Interviewer: The target is a CesT family type III secretion system chaperone from Aeromonas: MNLYTTRLGELAAHLDIGTIDQDETGHACLTLDKLWAIHLAPLDGESLVMFLRAGVLGGEAQARELLQDNLFSPEPGTIRVALGQDNHLILWCQLSLAKAEAPQLQRALQQLVAKAVMLASETGERPRGDSVPSLRV

The starting binder is a nanobody: QVQLQESGGGLVQAGGSLRLSCTTSGFTLNDLIVSWFRQAPGEEREFVGRIIAFIGDIRYADSVKGRFTISRDNAKNTFYLQMNSLKTEDTAVYYCAADLLYGNKLYWGQGTQVTVSS

Here is the predicted structure of the unmutated complex.
């Protein structure tokens, strides 16, 4: 059993959710509060990435601000923002498998969602029909 | 109605190339995680490769790395599997499958036969 799979098992136990099933590439998805799909994947043999698809980029001013905030940081697990191929913001962080114990993984999950909520409030995703996130039921 | 349809299979000589298509309907293409699988007669279904569409992350089984390439055409609602340097052991029925990011529901195509002759 590789370290990545072990870390997923420890996280599942910590969150009291049974198992975290992964696909053939190691990709797994957790749904928090039935609203937030959080993806986990091994990045290499020593790290994992945790990411979520947030709202649509709100415009040039937000893009500039997000790029300014992407400067390097010594803090492990820093939440980064990228732009997806569908113009949605992608929140992500990288964690060392050796150091990614269940409480640290839980904190990263919480930080990703908190950042997603904060960015949604800033994009003006109001009922005007131009930036509203599309959720298929 | 959500549907997947594979096409492009056929008979090809070893060393040759073939391009499979997985045409989707009823999906927003960037909402999908699309996987390719194959199954030879009497064998278990084998993973081939996967794309997470909204970020463009693509991963392959070791047995096909460097020979197979996944791509897509948003205008045609289609994912592709380009298969190069084909070997007789690549002979199988190839399937595409799609998973929705928020629905966690797996949809399968009908499969397309690829036969690689020596």
């Amino acid at each position: 059993m590789n370290l990545y799979t072990t870390r997923l098992g420890e996280l599942a136990a910590h969150l009291d959710i049974g198992t975290i099933d992964q696909d053939e590439t190691g990709h797994a998805c957790l749904t928090l509060d039935k609203l937030w799909a959080i993806h986990l994947a091994p990045l290499d043999g020593e790290s994992l990435v945790m990411f979520l698809r947030a709202g649509v980029l709100g415009g040039e001013a937000q893009a500039r601000e997000l790029l300014q905030d992407n400067l390097f940081s010594p803090e492990p697990g820093t939440i980064r923002v990228a732009l997806g191929q569908d113009n949605h913001l992608i929140l992500w962080c990288q964690l060392s498998l050796a150091k990614a114990e269940a409480p640290q993984l839980q904190r990263a999950l919480q930080q990703l969602v908190a950042k997603a909520v904060m960015l949604a409030s800033e994009t003006g995703e109001r009922p005007r029909g131009d930036s509203v996130p599309s959720l298929r039921v | 109605q959500v549907q997947l349809q594979e096409s492009g299979g056929g008979l090809v000589q070893a060393g040759g190339s073939l391009r499979l298509s997985c045409t989707t309907s009823g999906f927003t293409l960037n909402d999908l995680i699309v996987s390719w699988f194959r199954q030879a007669p009497g064998e278990e279904r084998e993973f081939v490769g996967r794309i997470i569409a909204f970020i463009g992350d693509i991963r392959y089984a070791d047995s096909v790395k460097g020979r197979f390439t996944i791509s897509r055409d948003n205008a045609k609602n289609t994912f592709y599997l380009q298969m190069n340097s084909l070997k007789t052991e690549d002979t199988a029925v190839y399937y595409c499958a799609a998973d929705l990011l928020y629905g966690n529901k797996l949809y399968w195509g009908q499969g397309t036969q690829v036969t690689v002759s020596s």

Where do they meet?

Designer: On a patch of target strands and neighbouring loops. Numbering runs sequentially along each chain, without an antibody scheme. In the binder's CDR2 loop, Phe54 and Ile55 rest against the target's Phe51 and Ile90, while Arg50 and Arg59 reach target Thr25. Asp31 in CDR1 forms a salt bridge with target Arg53, and Leu101 and Tyr102 in CDR3 meet target Arg53 and Ala37, respectively. All structures and binding effects here are computed predictions, not laboratory measurements.

Interviewer: What happens on changing the binder's arginine 50 to glutamine and arginine 59 to leucine?

Designer: Predicted binding is weaker, so the start remains the working design. Arg50 makes a salt bridge with target Asp23 and a hydrogen bond to target Thr25. Arg59 lies against that threonine and hydrogen-bonds to the backbone of target Pro42. The variant cannot be placed reliably; lost polar contacts are a plausible cause, but neither mutation can be singled out.

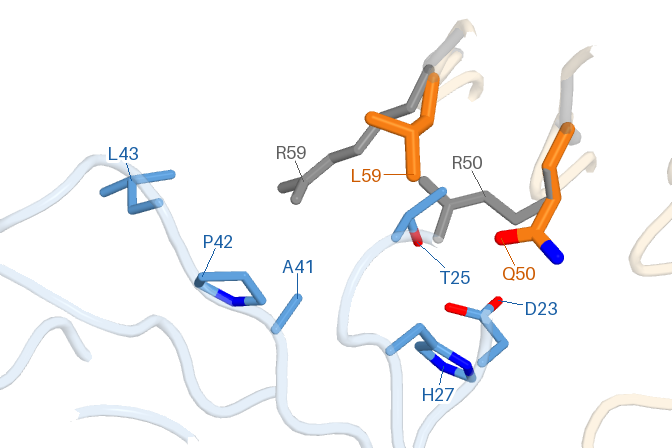
Arginine 50 to glutamine and arginine 59 to leucine, overlaid on the earlier pose near target Asp23, Thr25 and Pro42, with old side chains gray, new ones orange and target residues blue. Here and below, any dashes link polar atoms that lie close in one sampled model; the text follows the consensus of the predictions, so the two can differ.

Interviewer: And glycine 56 to asparagine with leucine 101 to serine?

Designer: The modelled interface improves, and both mutations enter the working design. Gly56 only grazes target Gln85, whereas asparagine has a side chain to lay against it. Leu101 leans on target Arg53, while the small, polar serine just brushes target Cys29 and His39. The gain could come from the added contact, from removing a greasy group beside a charge, or both.

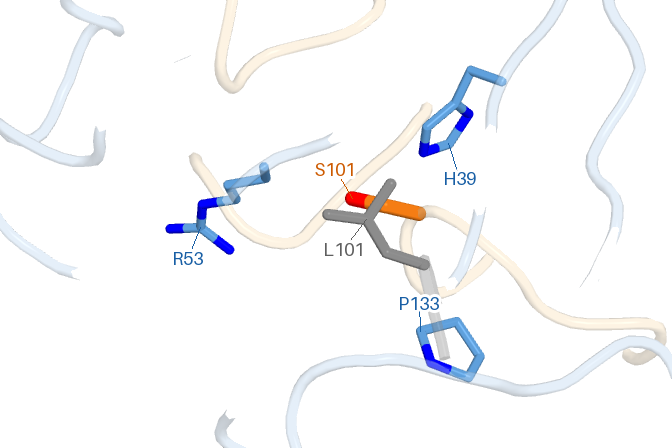
Leucine 101 to serine, with target His39, Arg53 and Pro133.

Interviewer: How about arginine 59 to tryptophan?

Designer: That design is predicted to bind far more weakly, and is set aside. Arginine's long, flexible chain runs past target Thr25 to the backbone of target Pro42. Tryptophan yields no dependable pose, and its rigid rings probably cannot follow that path.

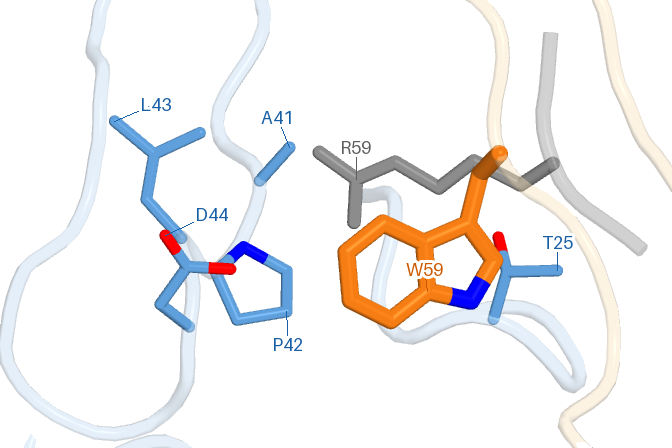
Arginine 59 to tryptophan, with target Thr25 and Pro42.

Interviewer: What does phenylalanine 54 to glutamate do?

Designer: It is predicted to be strongly deleterious. In the working design, Phe54 nestles among the target's His39, Phe51, Arg53 and Ile90, and shares a backbone hydrogen bond with target Gln85. The variant's placement is uncertain, but putting a charge in this partly hydrophobic pocket likely sacrifices ring packing and costs the carboxylate its surrounding water.

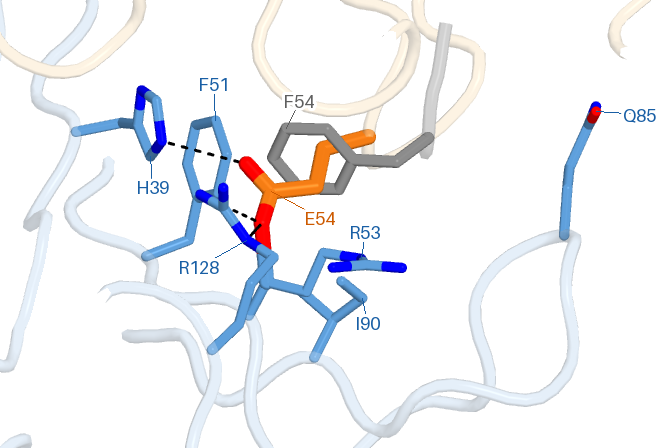
Phenylalanine 54 to glutamate, with target His39, Phe51, Arg53 and Ile90.

Interviewer: And phenylalanine 54 to tryptophan, together with tyrosine 102 to phenylalanine?

Designer: The modelled interface deteriorates sharply, so neither is kept. Trp54 retains the same neighbours and backbone hydrogen bond. Binder position 102 trades faint contacts with target Ala37, Ser131, Val132 and Ser134 for faint ones with target Cys29, His39 and Asp130. Elsewhere, binder Arg50 stops packing against target Thr25. The larger ring may disturb the fit, but these contacts hardly explain so large a loss, and either mutation could contribute.

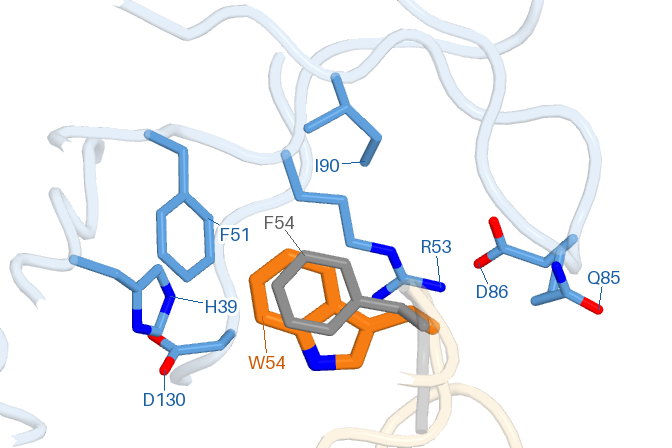
Phenylalanine 54 to tryptophan, with target His39, Phe51, Arg53 and Ile90.

Interviewer: What about arginine 59 to leucine alone?

Designer: Predicted binding is much weaker than for the working design. No trustworthy pose emerges. Leucine could mimic arginine's hydrocarbon stem beside target Thr25, but its side chain cannot hydrogen-bond to the backbone of target Pro42, which suggests that arginine's polar tip matters.

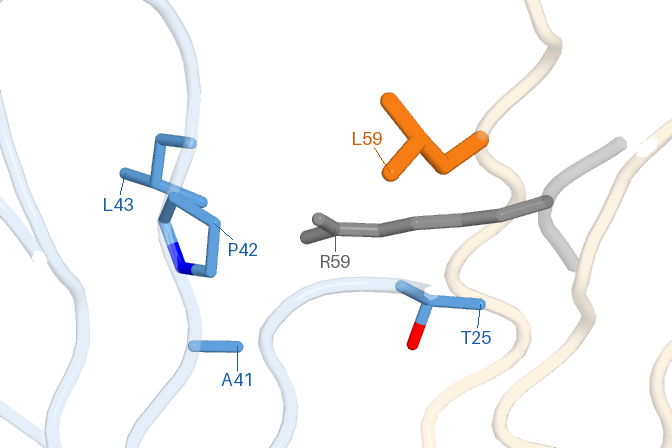
Arginine 59 to leucine, with target Thr25, Ala41 and Pro42.

Interviewer: How does arginine 59 to valine fare with serine 101 to proline?

Designer: The pair is predicted to be highly deleterious and is dropped. Val59 still sits against target Thr25, but the bond to target Pro42 is gone. Pro101 presses on target His39, which serine only brushes. The missing hydrogen bond fits the other replacements of Arg59, although proline might also constrain CDR3 unfavorably.

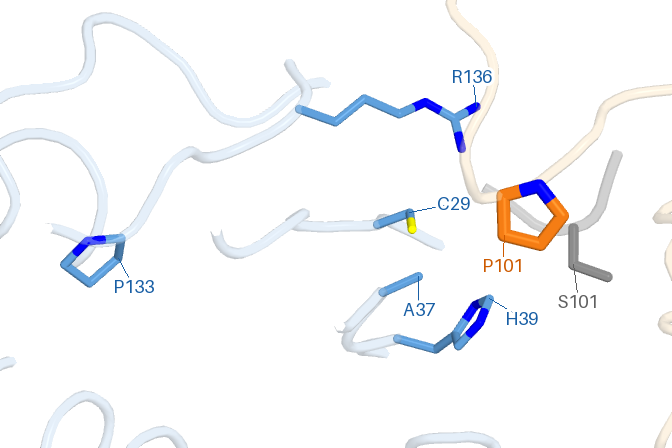
Serine 101 to proline, with target Cys29, Ala37 and His39.

Interviewer: What follows from glycine 103 to methionine and asparagine 104 to isoleucine?

Designer: Predicted binding is about the same, and the working design stands. Binder position 103 has no persistent target contact either way, and Ile104 loses only asparagine's glancing touch on target Ser134. The added hydrophobic groups apparently find nothing to settle against.

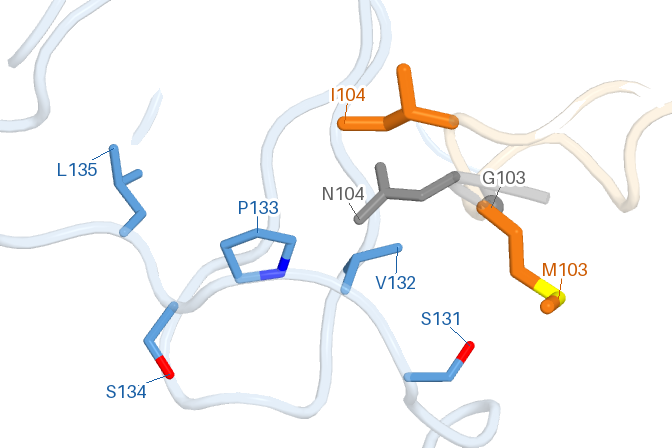
Glycine 103 to methionine and asparagine 104 to isoleucine, with target Ser131 through Leu135.

Interviewer: And asparagine 30 to aspartate with leucine 100 to phenylalanine?

Designer: Together they are predicted to be neutral, and neither is carried forward. Asp30 rests against target Asp86 as asparagine does, now bringing like charges close. Water may soften that repulsion. At binder position 100, neither side chain steadily engages the target.

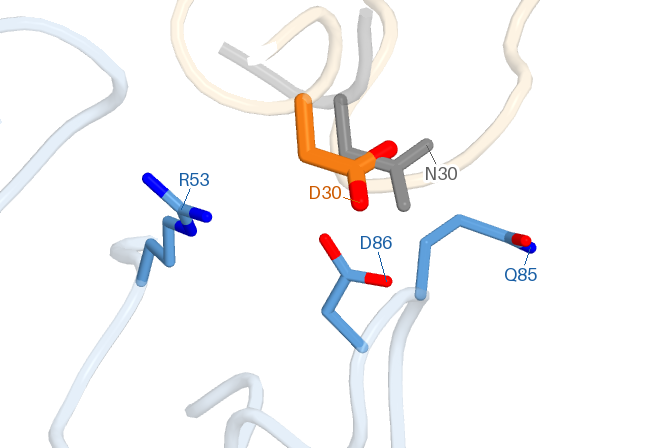
Asparagine 30 to aspartate, with target Arg53, Gln85 and Asp86.

Interviewer: What if phenylalanine 54 to tryptophan accompanies arginine 59 to leucine?

Designer: This design is predicted to bind much more weakly. It alters both the ring beside target Phe51 and the link to target Pro42, and its new contacts cannot be read with confidence. Leu59 alone already brings a large predicted loss, so this says little about tryptophan itself.

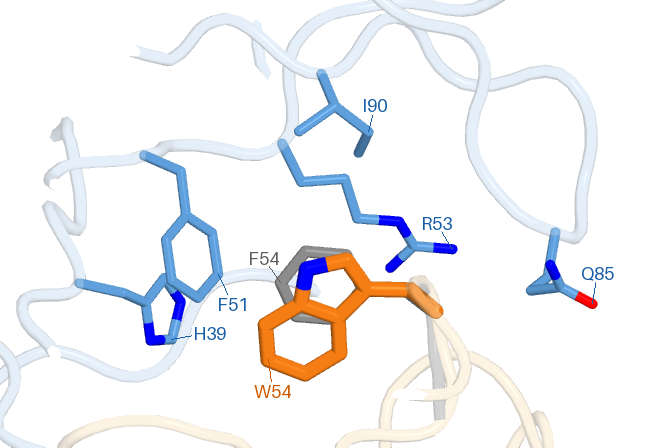
Phenylalanine 54 to tryptophan, overlaid on the earlier pose near target Phe51, Arg53 and Ile90.

Interviewer: And phenylalanine 54 to aspartate with arginine 59 to valine?

Designer: Predicted binding is far weaker, leaving the working design unchanged. There is no reliable pose to inspect. Presumably the short, charged aspartate cannot replace a ring against target Phe51 and Ile90, and valine cannot reach target Pro42, but their shares of the loss are unknown.

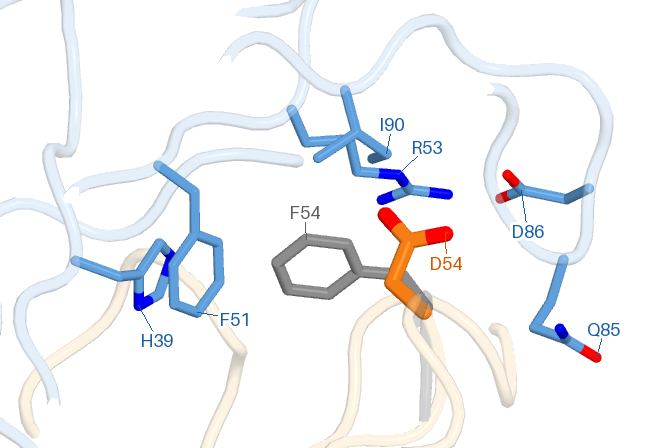
Phenylalanine 54 to aspartate, overlaid on the earlier pose near target His39, Phe51 and Ile90.

Interviewer: What does leucine 100 to glycine change?

Designer: The mutation is predicted to be neutral and is not adopted. Neither residue holds a steady target contact, although the pose shifts and binder Arg50 loses its packing against target Thr25. As with phenylalanine here, side-chain size seems to matter little.

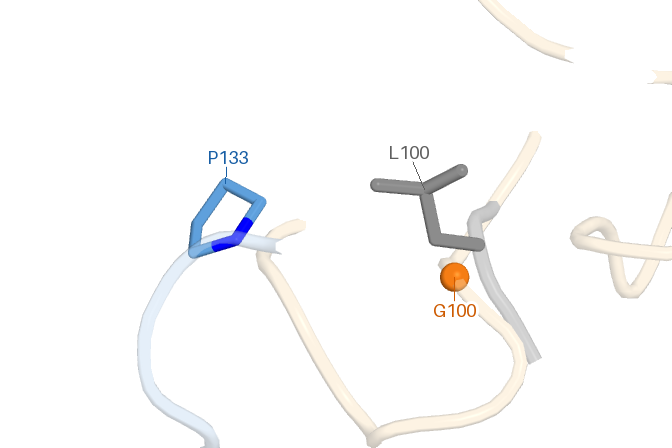
Leucine 100 to glycine, with target Pro133.

Interviewer: How about tyrosine 102 to valine?

Designer: This variant is predicted to bind more tightly and becomes the working design. Tyrosine skims target Ala37, Ser131, Val132 and Ser134, while valine lightly touches target Cys29. Such faint contacts do not explain the gain, though a compact side chain may be easier to accommodate than a loosely held ring.

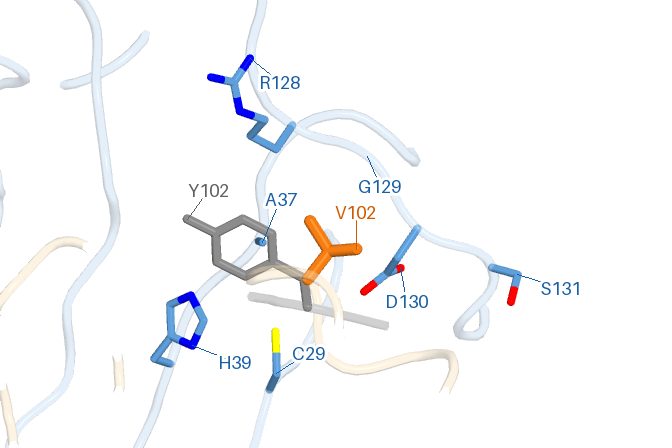
Tyrosine 102 to valine, with target Cys29, Ala37 and Ser131.

Interviewer: And phenylalanine 54 to tyrosine?

Designer: The modelled interface deteriorates severely, so phenylalanine stays. Tyrosine adds only a hydroxyl, yet no convincing pose results. The space among target His39, Phe51, Arg53 and Ile90 may offer that group neither room nor a hydrogen-bond partner.

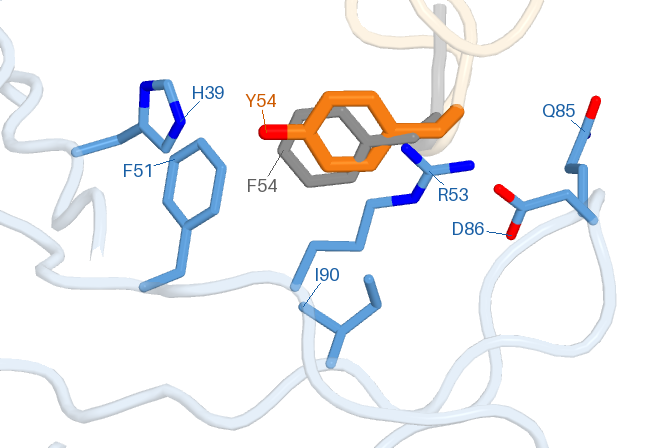
Phenylalanine 54 to tyrosine, with target His39, Phe51, Arg53 and Ile90.

Interviewer: What about aspartate 99 to arginine?

Designer: Predicted binding is stronger, and the mutation joins the working design. Asp99 has no lasting target contact, whereas the longer arginine hydrogen-bonds to target His27. That bond probably helps, and the charge reversal may also suit a site containing the target's acidic Asp23 and Glu24.

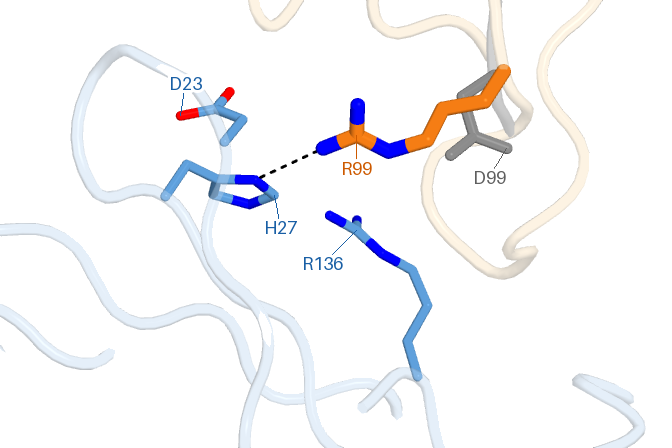
Aspartate 99 to arginine, with target Asp23, His27 and Arg136.

Interviewer: Which design comes out best overall?

Designer: The one combining glycine 56 to asparagine, aspartate 99 to arginine, leucine 101 to serine and tyrosine 102 to valine. Its modelled interface is confident, and its predicted binding is far stronger than the start's. Its sequence is: QVQLQESGGGLVQAGGSLRLSCTTSGFTLNDLIVSWFRQAPGEEREFVGRIIAFINDIRYADSVKGRFTISRDNAKNTFYLQMNSLKTEDTAVYYCAARLSVGNKLYWGQGTQVTVSS

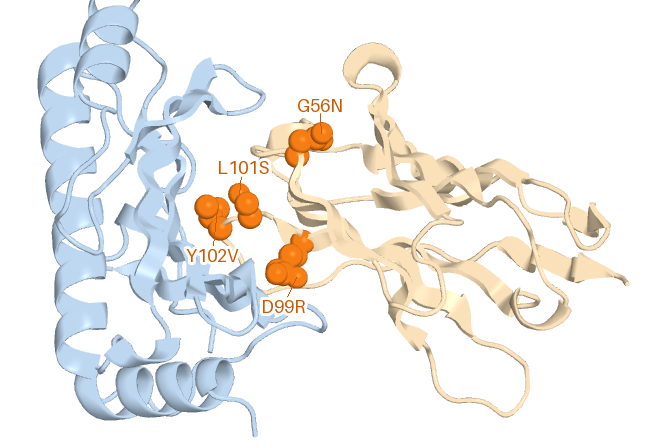
The whole final complex, with the target pale blue, the binder pale orange and side chains that differ from the start as orange spheres.

Interviewer: So what does this target want from a binder?

Designer: The predictions favor an interface built around CDR2: phenylalanine at 54, with Ile55, against target Phe51 and Ile90, and arginine at 59 reaching the backbone of target Pro42. The best design also keeps Arg50 bonded to target Thr25 and Asp31 paired with target Arg53, though neither is varied alone.

In CDR3 they favor arginine at 99, long enough to bond with target His27, and a compact valine at 102. The binder's Asn56 and Ser101 are favored as a pair, while the changes at 100, 103 and 104 show no predicted benefit.

They argue against an acidic or hydroxyl-bearing side chain at binder position 54, and less clearly against tryptophan there, since it appears only alongside other mutations. They also disfavor trading Arg59 for a hydrophobic residue, whether small or large.